# Designing a minibinder against an HTH arsR-type domain-containing protein

Our target is an HTH arsR-type domain-containing protein.

Here is its sequence: MHAFDVLGDPVRRRILELLVTGEQSSGALTEHIRAEFGISQPAVSQHLRVLRESGFATVRPDGARRLYAVDPEPLQDLHAWLDRFRALWTPHLDALETELARGRRQRRLRESTNPDPHQGSSP

And here is the 71-residue minibinder we start from: SASREERAAFALEIMAALVAELFRELKRAVGDDPGEVERLRRRVMRHALELFGRLGFDPEASERTLRRALQ

Structure prediction before any mutation:
């Protein structure tokens, strides 16, 4: 299941946010999500199943409890997607830099007697 | 699983956040002149809308999301 398919749901994003701070029981998660979103216990259980089956969350037994934890491994697909997006942006950054340099030159030529007091420089 | 609309909105939020980060970097190079910053914002917006359109995102949703991110 694609990371955007799993993470596009706001309830599932919230569950993962709760787990970032540490393991939580299924009961604690259900209570929190029901209170916050007003959805049924079976609806929360279905979200937990999707997170488990997609690999975004793991569960381990702890006596009578089931403890959920976030698994960051599926985020590698999202990270790879973000790297591809950054690469697509590179030619736009190059064009922006050229446009800004050209615009500053044109403004200086029009305003030769009143120089722009704002002079940014690139690192 | 998430609806098509929810997936698209989430992807737009992530992409717009990355564009906003790039805008903040470019803004440091341009400085604090409000006129220069506004010119930069408009150019960044134009480039981002072009890229998002090529990726198949709805133009109205893209513009709305980018306006929020580039405030």
């Amino acid at each position: 299941m694609h990371a955007f398919d799993v993470l596009g749901d706001p309830v599932r994003r919230r569950i993962l946010e709760l787990l970032v701070t540490g393991e939580q029981s299924s009961g604690a998660l259900t209570e929190h999500i029901r209170a916050e979103f007003g959805i049924s216990q079976p609806a929360v259980s279905q979200h937990l199943r999707v997170l488990r089956e997609s690999g975004f969350a793991t569960v381990r037994p702890d006596g009578a409890r089931r403890l959920y934890a976030v698994d960051p491994e599926p985020l590698q697909d999202l990270h790879a997607w973000l790297d591809r997006f950054r690469a697509l942006w590179t030619p736009h950054l190059d064009a922006l830099e050229t446009e800004l340099a050209r615009g500053r030159r044109q403004r200086r030529l029009r305003e030769s007697t009143n120089p722009d007091p704002h002079q940014g420089s690139s690192p | 699983s998430a609806s098509r609309e929810e997936r698209a909105a989430f992807a737009l939020e992530i992409m717009a956040a990355l564009v906003a980060e790039l805008f903040r970097e470019l803004k440091r190079a341009v400085g604090d002149d409000p006129g220069e910053v506004e010119r930069l914002r408009r150019r960044v917006m134009r480039h981002a809308l072009e890229l998002f359109g090529r990726l198949g995102f709805d133009p109205e949703a893209s513009e709305r999301t980018l306006r929020r991110a580039l405030q």

Every complex we discuss is modeled, and every binding outcome is a prediction drawn from those models, not a measurement.

## A2E

We begin with A2E, in the binder's opening loop. Predicted binding is worse than that of the starting design. A2 makes a backbone-to-backbone hydrogen bond with target D5 and rests against target G8 and D9. The mutant cannot be placed reliably, so we can only infer that a longer, negative side chain is unwelcome between two aspartates. The starting sequence remains our working design.

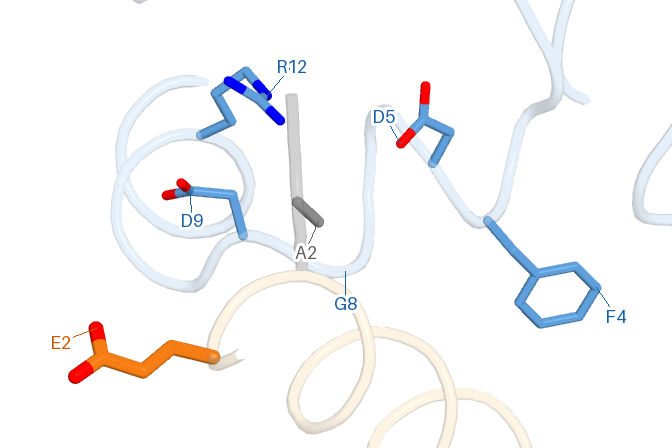
A2E, laid onto the earlier design's pose near target D5, G8 and D9, with the old side chain gray, the new one orange and target residues blue. In every panel, a dashed line is a polar contact in that particular model; the text counts only contacts that most of the models share.

## L18V/A29K

Next come two mutations in the binder's first helix, L18V/A29K. This mutant shows better predicted binding. The shorter V18 keeps target F85 but lets go of L82. Where A29 has no stable partner, K29 forms a salt bridge with target E97 and a backbone hydrogen bond with target R104. Binder L26 now meets E97 too. The charge pair is an attractive explanation, but we cannot separate the two mutations. Both enter the working design.

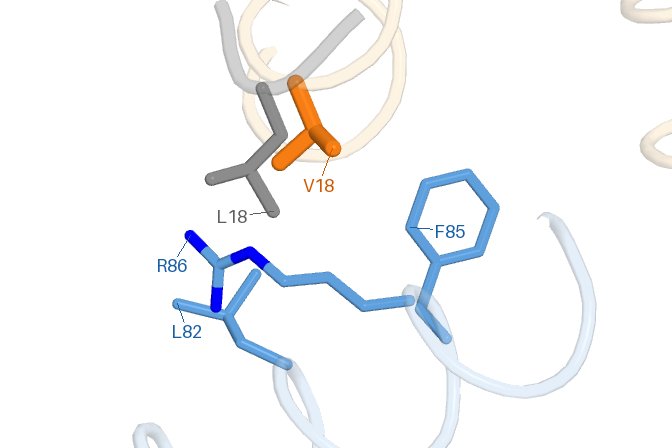
L18V beside target L82, F85 and R86.

## L51I

With L51I, in the second helix, the modeled grip on the target loosens. Isoleucine keeps leucine's contacts with target F85, L88 and W89 and even adds H92. But look across to the first helix: binder L26 comes away from target L93, L96 and E97. Perhaps branching close to the backbone changes how the helices sit. We keep L51.

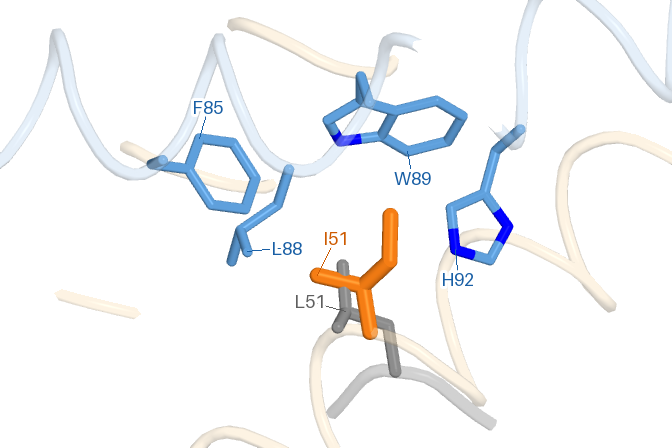
L51I among target F85, L88, W89 and H92.

## H47D

H47D, on the same helix, is expected to bind less tightly than the working design. H47 lies against target W89, H92 and L96 and hydrogen-bonds to H92. Aspartate loses that bond and the L96 contact, while binder L40 and V44 part from target L100 and L96, respectively. It also brings a negative charge near target E99, a plausible source of repulsion. H47 stays.

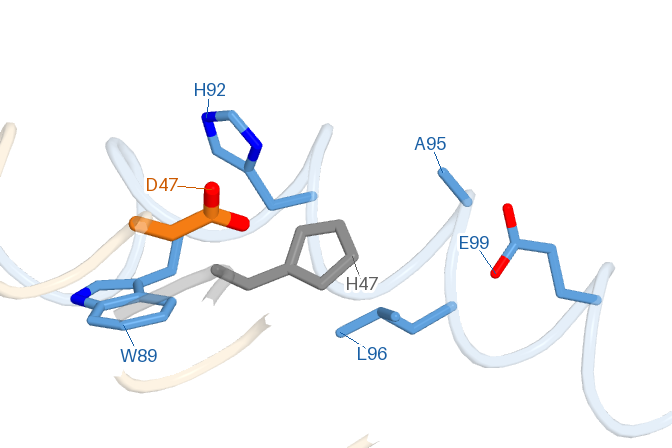
H47D with target W89, H92, L96 and E99.

## R43A/H47Y

After R43A/H47Y, both in the second helix, computed binding is worse than the working design's. Alanine gives up arginine's salt bridge with target E99 and only grazes the surface. Tyrosine hydrogen-bonds to E99 in place of target H92 and no longer meets target W89. Either change could be responsible, and we take neither forward.

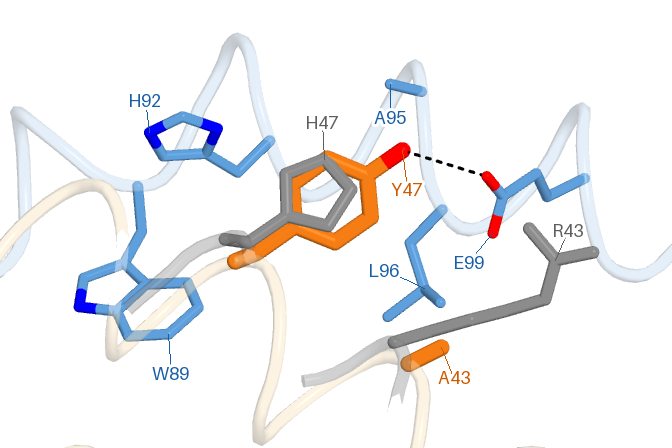
R43A and H47Y facing target W89, H92, L96 and E99.

## F10M

Back on the first helix, the F10M mutant shows far poorer predicted binding. The F10 ring nestles against target F4, L7, G8 and R13. With methionine, there is no trustworthy arrangement of the complex to inspect. A reasonable inference is that this patch needs a broad, rigid ring, which a flexible chain cannot imitate. We keep F10.

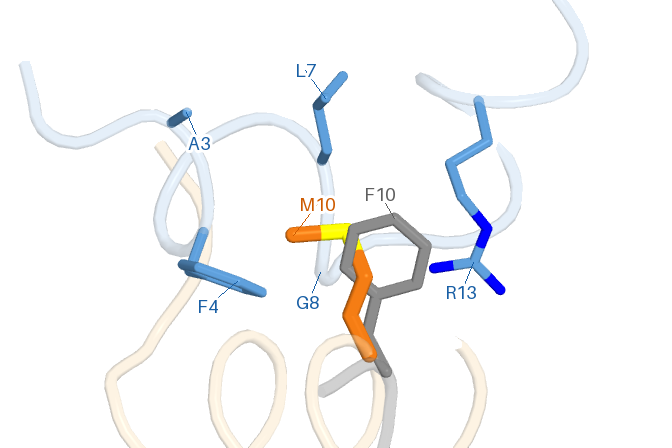
F10M, laid onto the earlier design's pose, with target F4, L7, G8 and R13.

## E6D

With E6D, early in the first helix, the predicted grip neither tightens nor loosens appreciably. E6 sits near target D9, negative beside negative. Aspartate picks up a contact with target P10 but leaves those like charges together, which may be why so little changes. The working design retains E6.

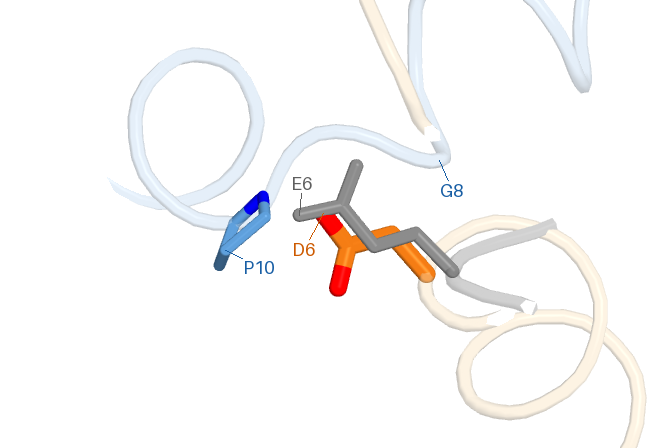
E6D near target G8 and P10.

## F10A

Now consider F10A. By prediction, it should bind far less tightly than the working design. Alanine leaves only a methyl group where the ring covers target F4, L7, G8 and R13, and the binder's placement again becomes uncertain. Neither a long nonpolar replacement nor a tiny one serves here, which points to the ring's size and shape. F10 stays.

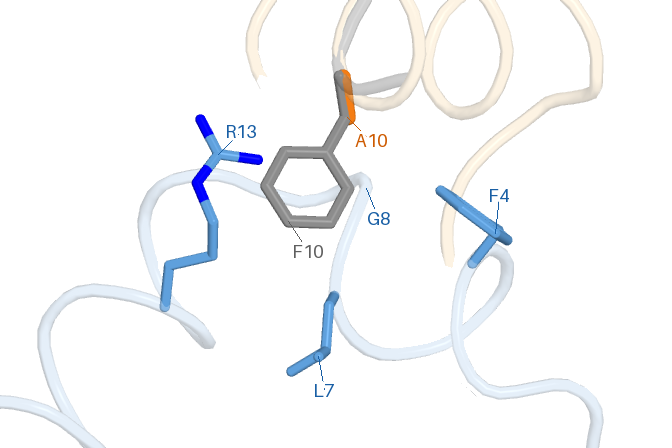
F10A, superimposed on the earlier design's pose, with target F4, L7, G8 and R13.

## K29Y/V44Y

K29Y/V44Y puts a tyrosine on each helix, and predicted binding is far worse than the working design's. Y29 only brushes target E97 and R104, without lysine's salt bridge or hydrogen bond. Y44 keeps valine's contact with target L96, adds L93 and W89, and hydrogen-bonds to W89. So extra contacts are no guarantee. The lost charge, crowding at position 44, or both may outweigh them. We drop the pair.

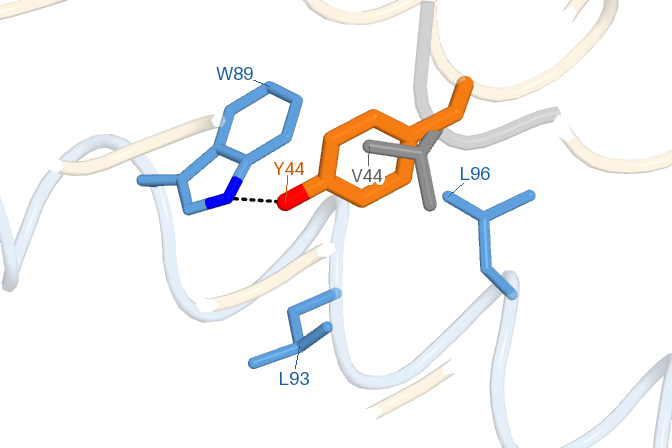
V44Y against target W89, L93 and L96.

## L22S

The L22S mutant, in the first helix, shows better modeled binding. In the working design, L22 simply leans on target W89. Serine keeps that contact, hydrogen-bonds to W89 and touches target L93. Further along, binder A11 and I14 gain target W81, and I14 also meets target F4. A small hydroxyl-bearing residue may satisfy the tryptophan's ring NH while letting the helix settle closer. We carry S22 forward.

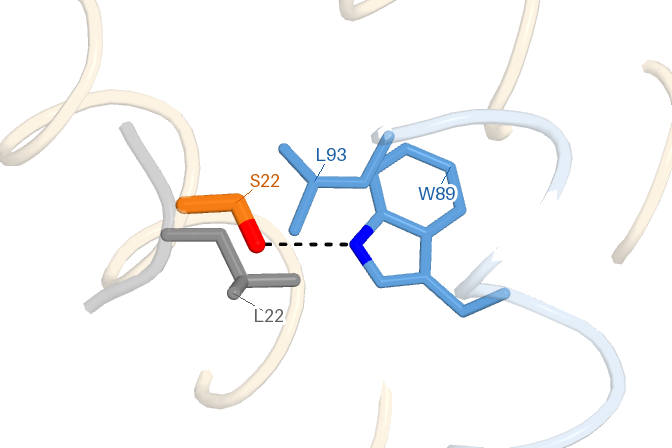
L22S beside target W89 and L93.

## A11M

With A11M, also in the first helix, the computed grip tightens. Alanine and methionine touch the same target residues, F4 and W81, so the partners alone don't explain the gain. Presumably the longer, pliable side chain fills the space beside those aromatic rings more completely. M11 joins the working design.

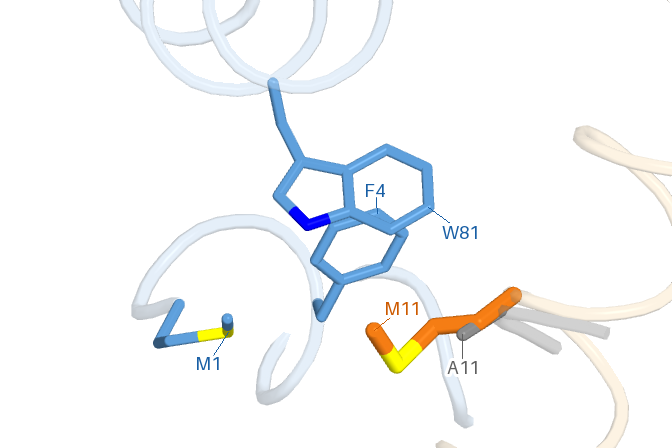
A11M with target M1, F4 and W81.

## A2L/L51R

A2L/L51R changes the opening loop and the second helix, and is expected to bind far less tightly than the working design. L2 still touches target G8 and D9 and rests on D5, but alanine's backbone hydrogen bond is gone. R51 hydrogen-bonds to target H92 while abandoning F85 and L88, nonpolar partners that probably suit leucine better than a charged group. We cannot apportion the damage, and both mutations are set aside.

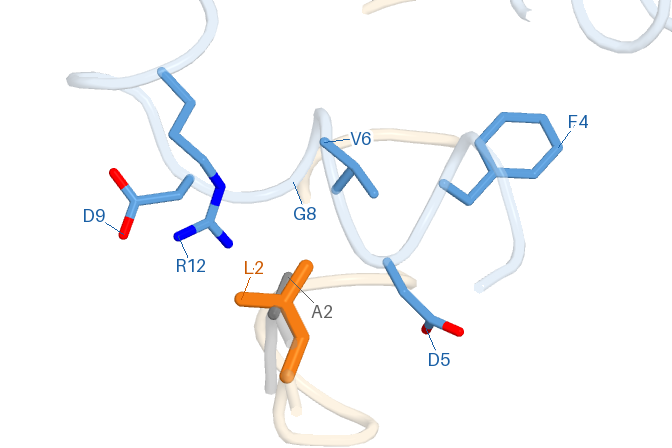
A2L near target D5, G8 and D9.

## R43L/H47P

After R43L/H47P, in the second helix, predicted binding is about on par with the working design's. L43 trades the salt bridge with target E99 for contact with target L96. P47 still touches target W89 and H92 but loses histidine's hydrogen bonds, which at this stage go to both H92 and E99. Proline also tends to strain helices. New nonpolar contacts may compensate, or those polar bonds may count for little. We adopt neither mutation.

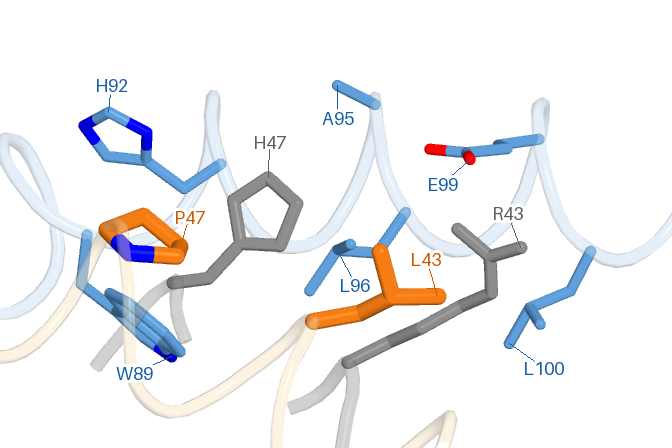
R43L and H47P opposite target W89, H92, L96 and E99.

## H47S

The single mutant H47S shows essentially unchanged predicted binding. Serine stays against target W89 and H92, but gives up target L96 and both hydrogen bonds. Recall that aspartate keeps the same two partners and fares worse, although in an earlier working design. That suggests its charge matters more than the missing histidine. We continue with H47.

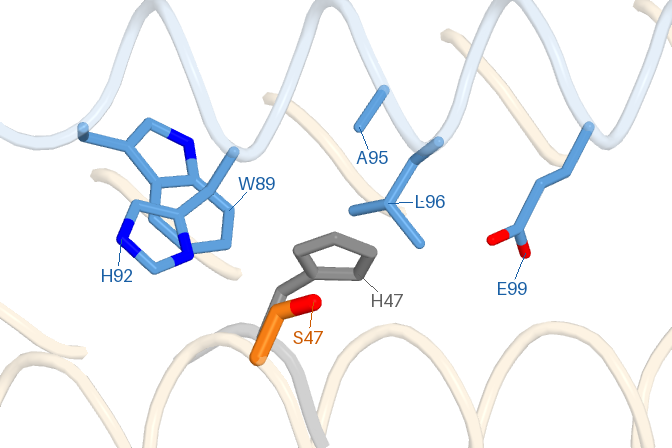
H47S with target W89, H92, L96 and E99.

## I14L

With I14L, in the first helix, the modeled grip tightens. Both side chains touch target F4 and W81, but leucine reaches target L78 in place of L82. The two are equal in size and similarly nonpolar, so the likely difference is shape: moving the branch outward seems to suit this patch. L14 goes into the working design.

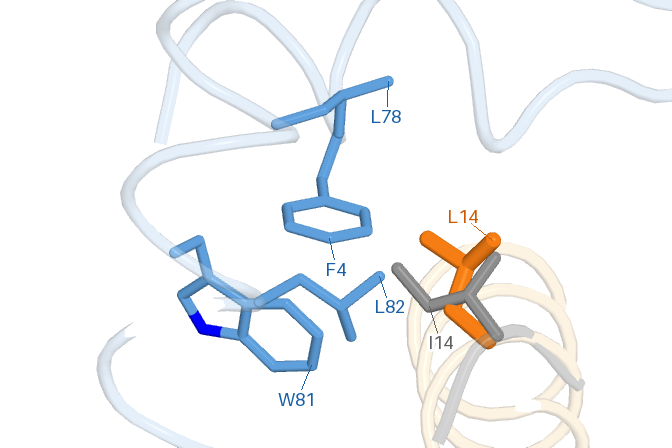
I14L among target F4, L78, W81 and L82.

## K29R/R43A

K29R/R43A, one mutation per helix, is predicted to bind about as well as the working design. R29 preserves the salt bridge with target E97, though it loses lysine's contacts with target L100 and R104. A43 again forfeits the bridge to target E99. That bridge looks dispensable, casting suspicion on the tyrosine in R43A/H47Y, although neither pair isolates a cause. The working design is unchanged.

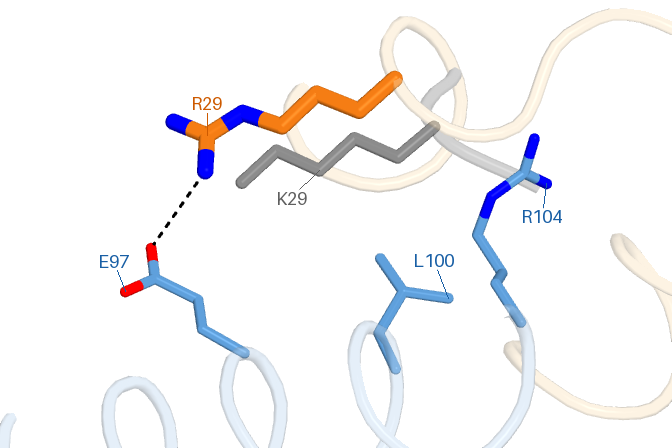
K29R beside target E97, L100 and R104.

## A2G

After A2G, in the opening loop, computed binding is worse than the working design's. Alanine's hold on target D5, G8 and D9 gives way to no lasting contact, and binder H47 loses its hydrogen bond to target E99. Glycine could make the same backbone bond as alanine, but it probably leaves the loop too mobile. We keep A2.

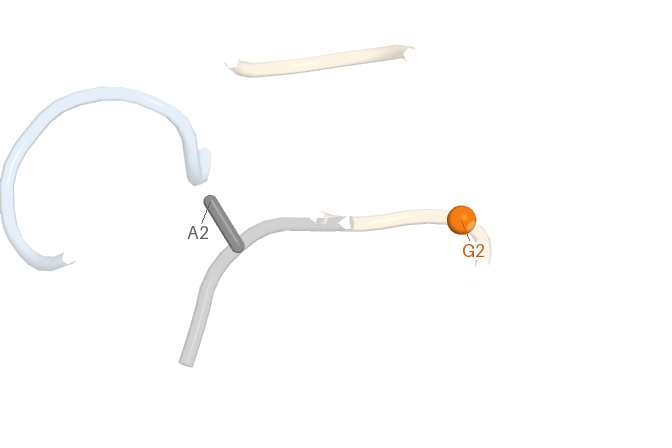
A2G, with the old binder laid onto the new pose and no target residue near enough to draw.

## A11M/I14L/L18V/L22S/A29K

The best design of the series carries A11M/I14L/L18V/L22S/A29K, all in the first helix. It is predicted to bind far better than the starting design, and its interface is modeled with confidence.

Here is its sequence: SASREERAAFMLELMAAVVAESFRELKRKVGDDPGEVERLRRRVMRHALELFGRLGFDPEASERTLRRALQ

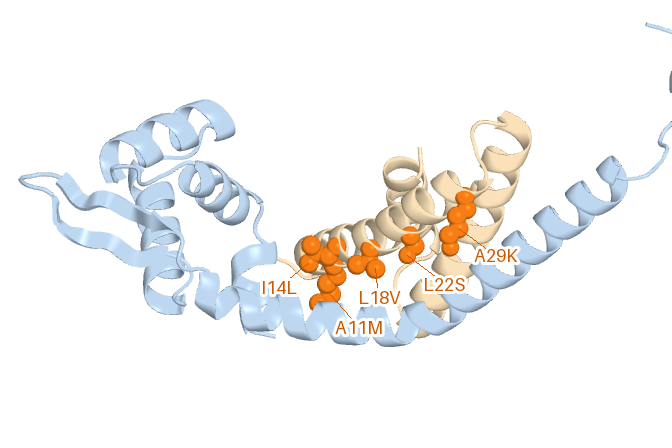
The whole final complex, with the target pale blue, the binder pale orange and the side chains that differ from the start as orange spheres.

So what does this target want from a binder? The predictions favor a first helix fitted closely to its nonpolar surface. Keep phenylalanine at binder position 10, against target F4, L7, G8 and R13. Offer methionine at 11 and leucine at 14 to target F4 and W81, and a small hydrogen-bonding serine at 22 to target W89. Valine at 18 and a positive charge at 29, facing target E97, are favored together, though neither is tested alone.

Elsewhere on the binder, the predictions favor alanine at 2, its backbone bonded to target D5, and leucine at 51, against target F85, L88 and W89. Positions 43 and 47 are more forgiving. The models argue against acidic residues at 2 or 47, glycine at 2, isoleucine at 51 and, most strongly among single mutations, losing the ring at 10. Tyrosines at 29, 44 and 47, leucine at 2 and arginine at 51 also deserve caution, though that evidence comes only from paired mutations.